# Designing a minibinder for arsenate reductase

The target is a bacterial glutaredoxin-dependent arsenate reductase, an enzyme that converts arsenate to arsenite. The site spans helices and loops, with polar and charged residues beside a hydrophobic patch.

Target sequence: MQDIQIWHNQNCSKSQDAMALLDMKDIKAKVRNYLEDSPTKAELKDVLKKLNIKAKELIRDNEELYVTLDLENENDEEKLIDIMVQNPILIQRPIIIKGQKAVIARPIENLKELLNEF

Starting binder, 94 residues: MKYSYRVAYIVSPYDPKTDEALIRESGTVDVSSRREVLRLIEDFKRKYGLGDDAETNPSGMGENEEEFQEFAYIEIIQNGIRLAFVILRLPPQQ

Predicted structure:
């Protein structure tokens, strides 16, 4: 069986959609409630590598902190990662991790494609 | 070929500024055809007052039973309400 983890926010509509797909496919994903069990810097670097994106692409730009911290104008990769470690609400969700690959299920088709891959 | 379908429905408030939403209703229903999937969706639209002009974002539903992908999805938004349907086409029975 595949080892699948989801970084989940139960109050997030897209995160609930992803959970529904996993449940209907009988996938017992490891649920990470990342707002309560905050990711370490190492975990964030690992997920960014698996997503194959830069830190700023993982940051939610609709959060008040994005404006308050002027993140639009911040380009230091290490600083952006540190900011997400300190402020997990900034981390985009849901993230589904399968082996050496990960997706953000926005749109949910990203998760559908991940689940069809070998 | 005849397929059956498992539909997960999720009803929540919609806020375009954030995707935070308290789920108002959710569940799973098995239905026996693509036509019944569409009927279920229309029943939820009626229940929550969404019209034919609601913002509708379908994927994977095709035009007929054979084009319906293994997984399909539809999101419908109007009047501060979000309906989402995650749909699994089940293997045909012998």
């Amino acid at each position: 069986m595949q080892d699948i983890q989801i970084w989940h926010n139960q109050n997030c509509s897209k995160s609930q959609d992803a959970m529904a797909l996993l449940d209907m496919k009988d996938i017992k994903a490891k649920v990470r409630n990342y707002l309560e069990d905050s990711p370490t810097k190492a975990e964030l670097k690992d997920v960014l590598k698996k997503l194959n994106i830069k830190a700023k692409e993982l940051i939610r730009d609709n959060e008040e902190l994005y404006v308050t911290l002027d993140l639009e104008n911040e380009n230091d990769e290490e600083k952006l990662i540190d900011i997400m470690v300190q402020n997990p609400i900034l981390i985009q969700r849901p993230i589904i991790i399968k082996g050496q690959k990960a997706v953000i299920a926005r749109p949910i088709e990203n998760l559908k494609e991940l689940l069809n891959e070998f | 070929m005849k397929y059956s379908y498992r539909v997960a429905y999720i009803v929540s408030p919609y806020d375009p500024k954030t995707d935070e939403a308290l789920i108002r209703e959710s569940g799973t229903v098995d239905v026996s055809s693509r036509r019944e999937v569409l009927r279920l969706i229309e029943d939820f639209k009626r229940k929550y007052g969404l019209g034919d002009d609601a913002e509708t974002n379908p994927s994977g539903m095709g035009e007929n039973e054979e084009e319906f992908q293994e997984f399909a999805y539809i999101e419908i938004i109007q009047n501060g309400i979000r309906l989402a349907f995650v749909i699994l086409r089940l293997p045909p029975q012998q």

Nothing here has been assayed: all structures and effects on binding are model predictions. Each mutant carries substitutions in the binder and is compared with the working design, the best one so far.

## S59N+A84K

What effect is S59N+A84K expected to have on binding?

Prediction: It diminishes binding.

In strand 3, N59 keeps serine's hydrogen bond to target E109. In strand 5, K84 forms a salt bridge with target D17, which alanine only grazed. However, binder Y73 loses its hold on D17, and binder R82 stops touching target S13. The new bridge may displace better contacts, though neither substitution is tested alone.

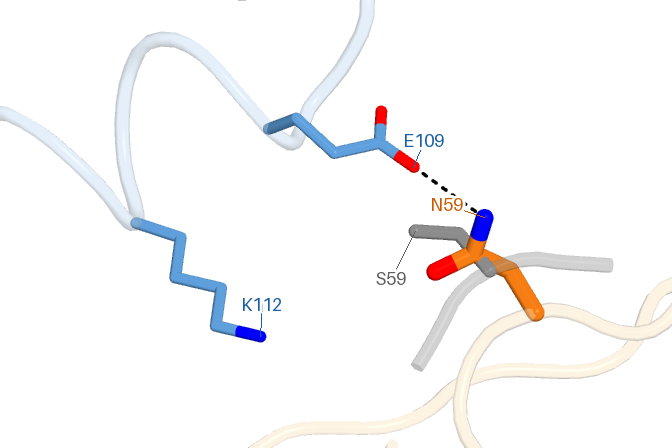
S59N near target E109 and K112, with the old side chain gray, the new one orange and target residues blue. Only one of the repeated predictions is pictured each time, with dashes for its possible hydrogen bonds; the text counts only contacts that most of the models share.

## R24L

Does R24L leave binding unchanged?

Prediction: No, binding goes down sharply.

Binder R24, in strand 2, has no stable contact with the target, yet the mutant cannot be placed reliably. The contacts do not explain this loss.

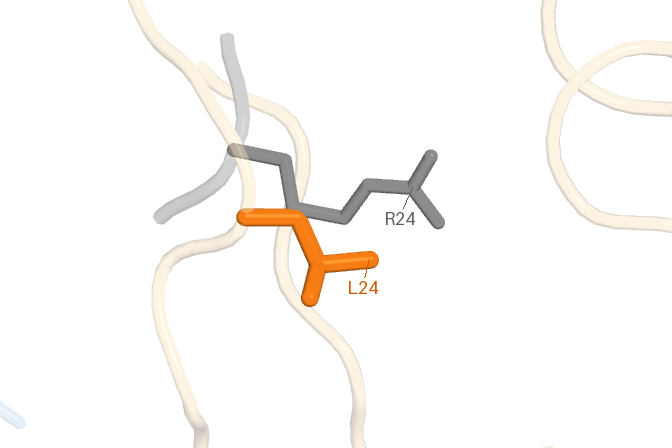
R24L, with no target residue close enough to draw.

## K17S+D19T

Is K17S+D19T a stronger binder than the working design?

Prediction: No, far weaker.

Binder K17, in a loop, makes a backbone hydrogen bond with target N62. Binder D19, in strand 2, pairs its backbone with target S13 and forms a salt bridge with target R106. The mutant has no dependable binding mode. Losing the negative charge is a plausible cause, but either substitution could contribute.

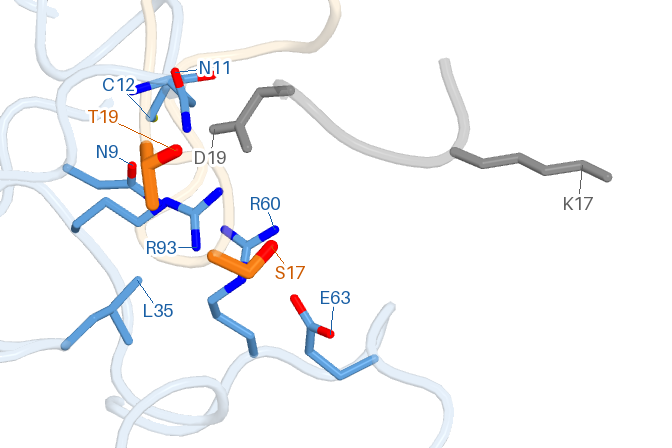
K17S+D19T overlaid on the earlier pose, near target N11, C12, R60 and R93.

## D19L

Does D19L bind the target more tightly than the working design?

Prediction: No, binding is much weaker.

Changing binder D19 alone is enough to make the placement uncertain. Leucine cannot form a salt bridge with target R106, and its hydrocarbon side chain probably suits these polar surroundings poorly.

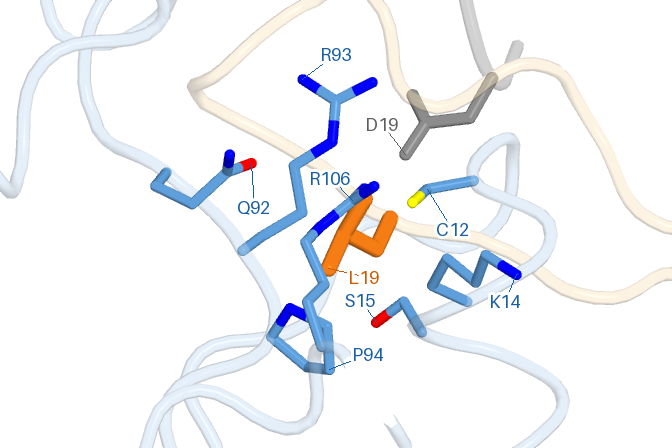
D19L overlaid on the earlier pose, near target K14, R93 and R106.

## A21T+V86R

Is A21T+V86R a poorer binder than the working design?

Prediction: Yes, far poorer.

Binder A21, in strand 2, pairs its backbone with target N11, while V86, in strand 5, rests against target L21 and M24. No convincing complex emerges for the mutant. Arginine may force a charge into the hydrophobic patch, or the branched threonine may crowd the backbone pairing.

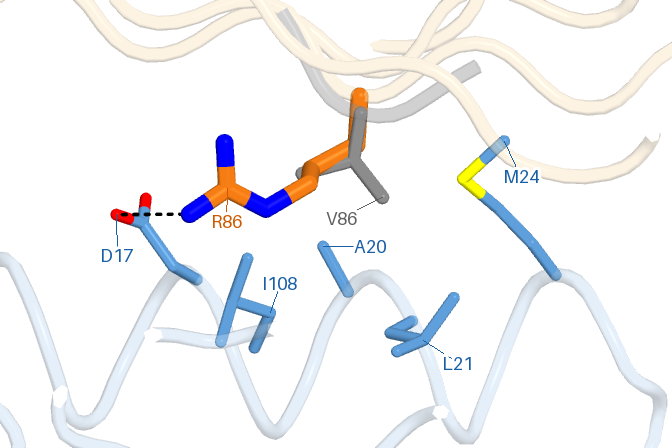
V86R near target D17, L21, M24 and I108.

## R82Y

How does R82Y change affinity for the target?

Prediction: It probably leaves affinity about the same.

In strand 5, tyrosine keeps the contact with target S13 and replaces the salt bridge to target D17 with a hydrogen bond. It also removes a positive charge near target K14, and binder L88 gains contact with target K25. These effects may cancel out. The working design keeps R82.

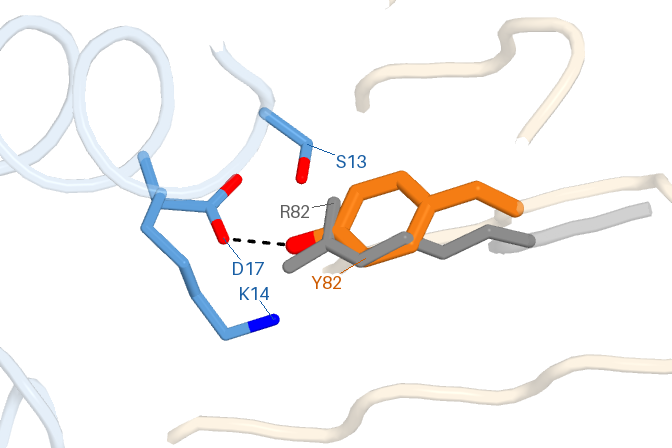
R82Y near target S13, K14 and D17.

## F71Y+V86Y

What should we expect F71Y+V86Y to do to binding?

Prediction: It greatly diminishes binding.

Binder F71, in strand 4, lies against target L21 and K112, and binder V86 against target L21 and M24. With both tyrosines, the binder finds no reliable position. Added bulk at 86, or hydroxyl groups buried without partners, could be responsible.

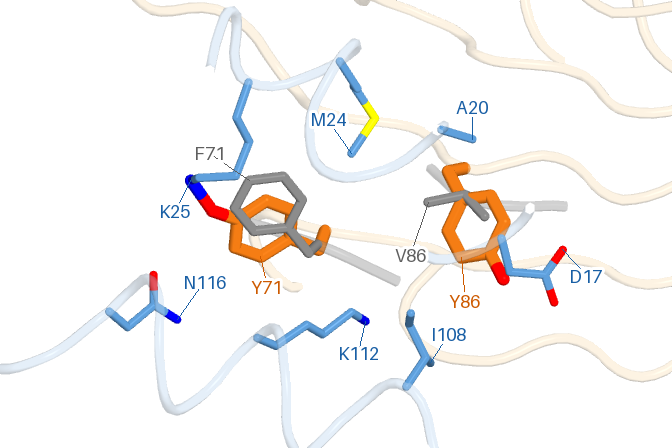
F71Y+V86Y near target M24, I108 and K112.

## T18S

Does binding stay the same with T18S?

Prediction: No, it drops steeply.

Binder T18 only brushes target R60 and N62, yet removing its methyl group leaves the docking uncertain. Such light contacts hardly explain the result; perhaps threonine helps shape its loop.

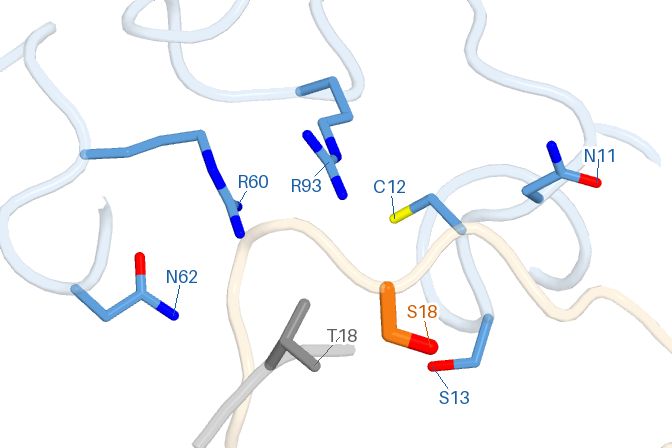
T18S overlaid on the earlier pose, near target R60, N62 and R93.

## I23V

Is I23V stronger than the working design?

Prediction: No, roughly equivalent.

In strand 2, valine still reaches target Q16, so isoleucine's extra carbon seems dispensable. A salt bridge appears between binder E20 and target R93 without a clear net benefit. I23 stays.

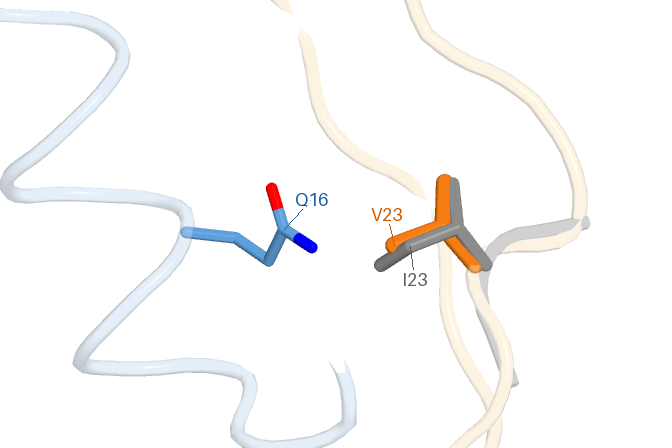
I23V beside target Q16.

## N57S

Does N57S hold the target more tightly than the working design?

Prediction: Yes, it binds more tightly.

Neither residue at this strand 3 position makes a lasting target contact, so direct contacts do not explain the gain. Serine might favor a useful local conformation. N57S joins the working design.

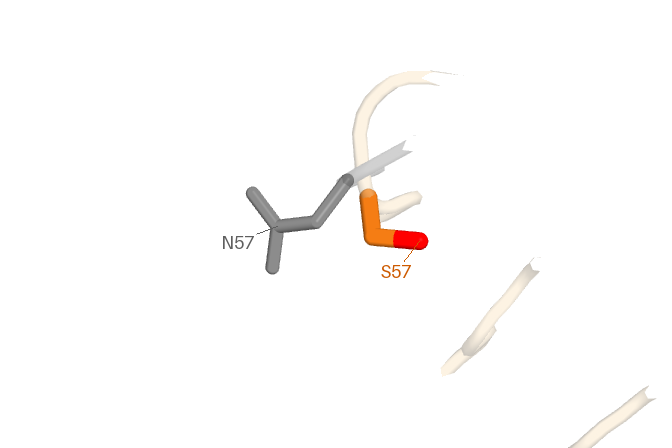
N57S, with no target residue close enough to draw.

## L88W

Is L88W a poorer binder than the working design?

Prediction: Yes, poorer.

In strand 5, tryptophan keeps leucine's contacts with target M24 and K25 and adds L21. Binder I10 and E20 also gain contacts with target D17 and R93, respectively. But binder A21 loses its packing with target S13 and hydrogen bond to Q16, and binder F71 parts from target E109. The large ring may shift the whole interface. L88 stays.

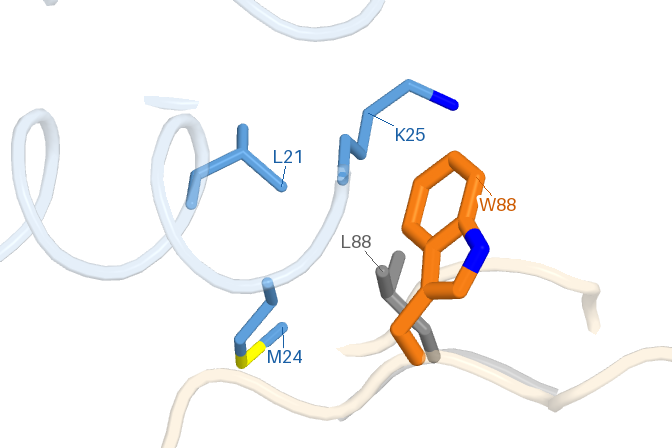
L88W near target L21, M24 and K25.

## V86I+P91R

How does V86I+P91R alter affinity?

Prediction: It probably lowers affinity a great deal.

Binder V86 sits against target L21 and M24, while loop residue P91 has no persistent target contact. The mutant lacks a trustworthy pose. Isoleucine may overfill the patch, or losing proline may loosen the loop.

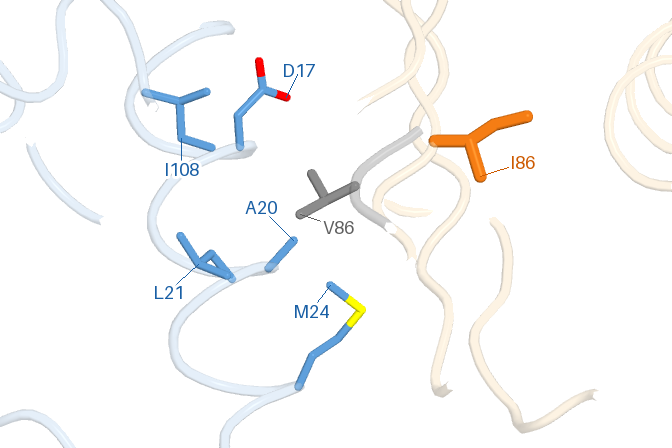
V86I overlaid on the earlier pose, near target L21, M24 and I108.

## A72G

What is the expected effect of A72G?

Prediction: It enhances binding.

Position 72, in strand 4, has no regular target contact before or after. Elsewhere, binder Q69 gains a hydrogen bond to target K112, and binder S59 replaces F71 in packing against target E109. Glycine's flexibility may let its neighbors settle differently. A72G is carried forward.

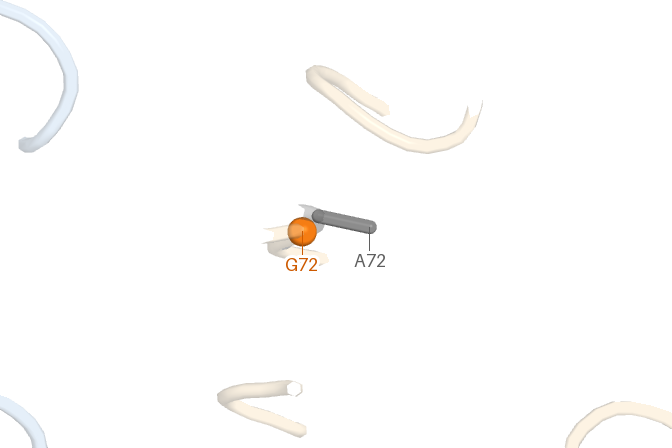
A72G, with no target residue close enough to draw.

## Y14E+D19P

Does Y14E+D19P leave binding as it was?

Prediction: No, binding falls dramatically.

Binder Y14, in strand 1, touches target S13, and binder D19 engages target S13 and R106. The mutant cannot be docked with confidence. Proline lacks both aspartate's charge and a backbone NH, which fits the earlier losses at 19, though removing the tyrosine ring may also matter.

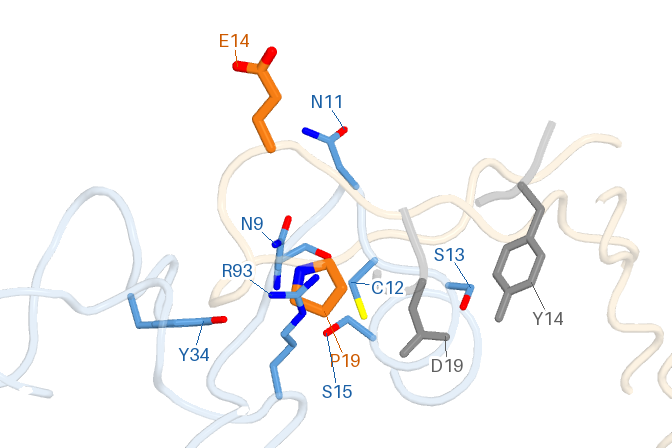
Y14E+D19P overlaid on the earlier pose, near target N11, S13 and R93.

## E70P+I87T

Is E70P+I87T a stronger binder than the working design?

Prediction: No, much weaker.

Binder E70, in a loop, leans on target K112, while binder I87, in strand 5, scarcely reaches target M24. The mutant's placement is unresolved. Proline could redirect the loop, or polar threonine could disturb the binder's own packing.

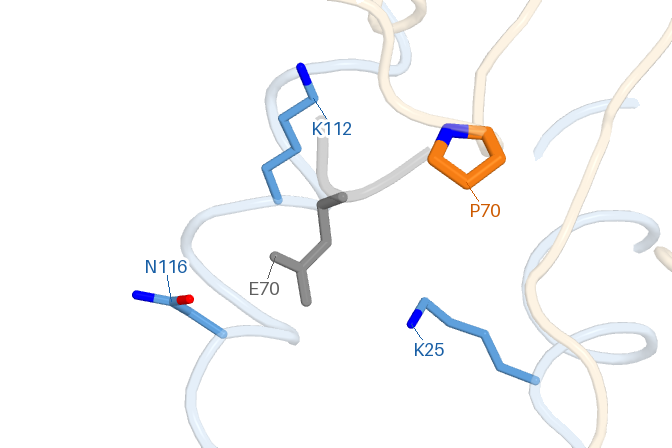
E70P overlaid on the earlier pose, near target K25, K112 and N116.

## P13D+E70P

Does P13D+E70P bind more tightly than the working design?

Prediction: Yes, more tightly.

Position 13, in strand 1, has no stable target contact either way. Position 70 trades target K112 for F118, an aromatic partner suited to proline's nonpolar ring. Binder F71 and L88 also reach F118, and binder V86 reaches target I108. This broader hydrophobic cluster may outweigh losing the S59 packing and Q69 hydrogen bond gained earlier.

Both substitutions are kept, though neither can be credited alone. Since proline is tolerated here, I87T becomes the likelier culprit in the previous mutant.

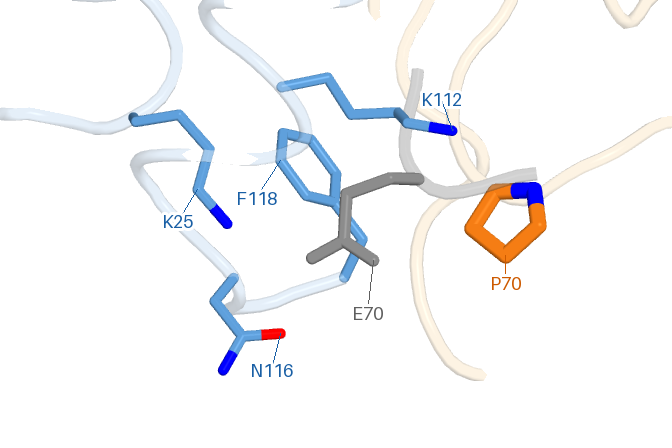
E70P near target K25, K112, N116 and F118.

## R82M

Is R82M a poorer binder than the working design?

Prediction: Yes, a poorer one.

Methionine still touches target S13 but loses the salt bridge to D17. Binder Y14 loses its contact with target S13, and binder K17 and D19 lose backbone hydrogen bonds to target N62 and S13. Binder T28 and V86 gain packing, but binder E75 now lies near the like-charged target D17. Since tyrosine was tolerated, position 82 probably needs a polar bond to D17 more than a charge. R82 stays.

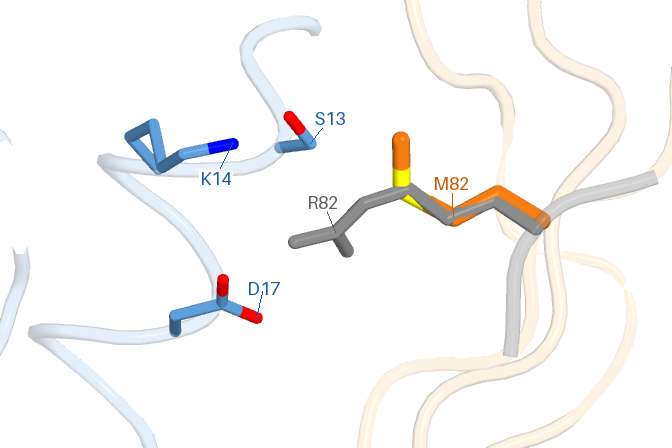
R82M near target S13, K14 and D17.

## What this target wants from a binder

The best design is P13D+N57S+E70P+A72G. It is predicted to bind far better than the start, with a confidently modelled interface.

Final sequence: MKYSYRVAYIVSDYDPKTDEALIRESGTVDVSSRREVLRLIEDFKRKYGLGDDAETSPSGMGENEEEFQPFGYIEIIQNGIRLAFVILRLPPQQ

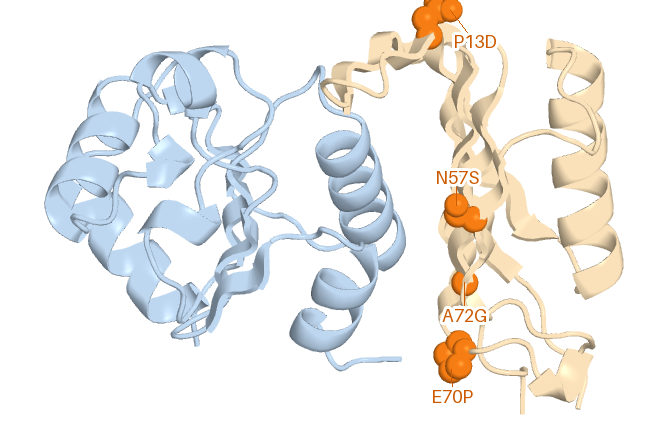
The final complex, with the target pale blue, the binder pale orange and the substituted side chains as orange spheres.

On the polar side, the predictions favor aspartate at binder position 19, facing target K14 and R106, with binder D19 and A21 pairing their backbones with target S13 and N11. They also favor hydrogen-bond donors around target D17: tyrosine at 73, and arginine or tyrosine at 82.

On the hydrophobic side, they favor binder P70, F71, V86 and L88 covering target L21, M24, I108 and F118. Mutants that add bulk or polarity here fare worse, although most carry two substitutions.

Away from close contact, they favor the small S57 and G72, and keeping T18 and R24. They argue against replacing binder D19, crowding the hydrophobic patch or stripping target D17 of its existing polar partners.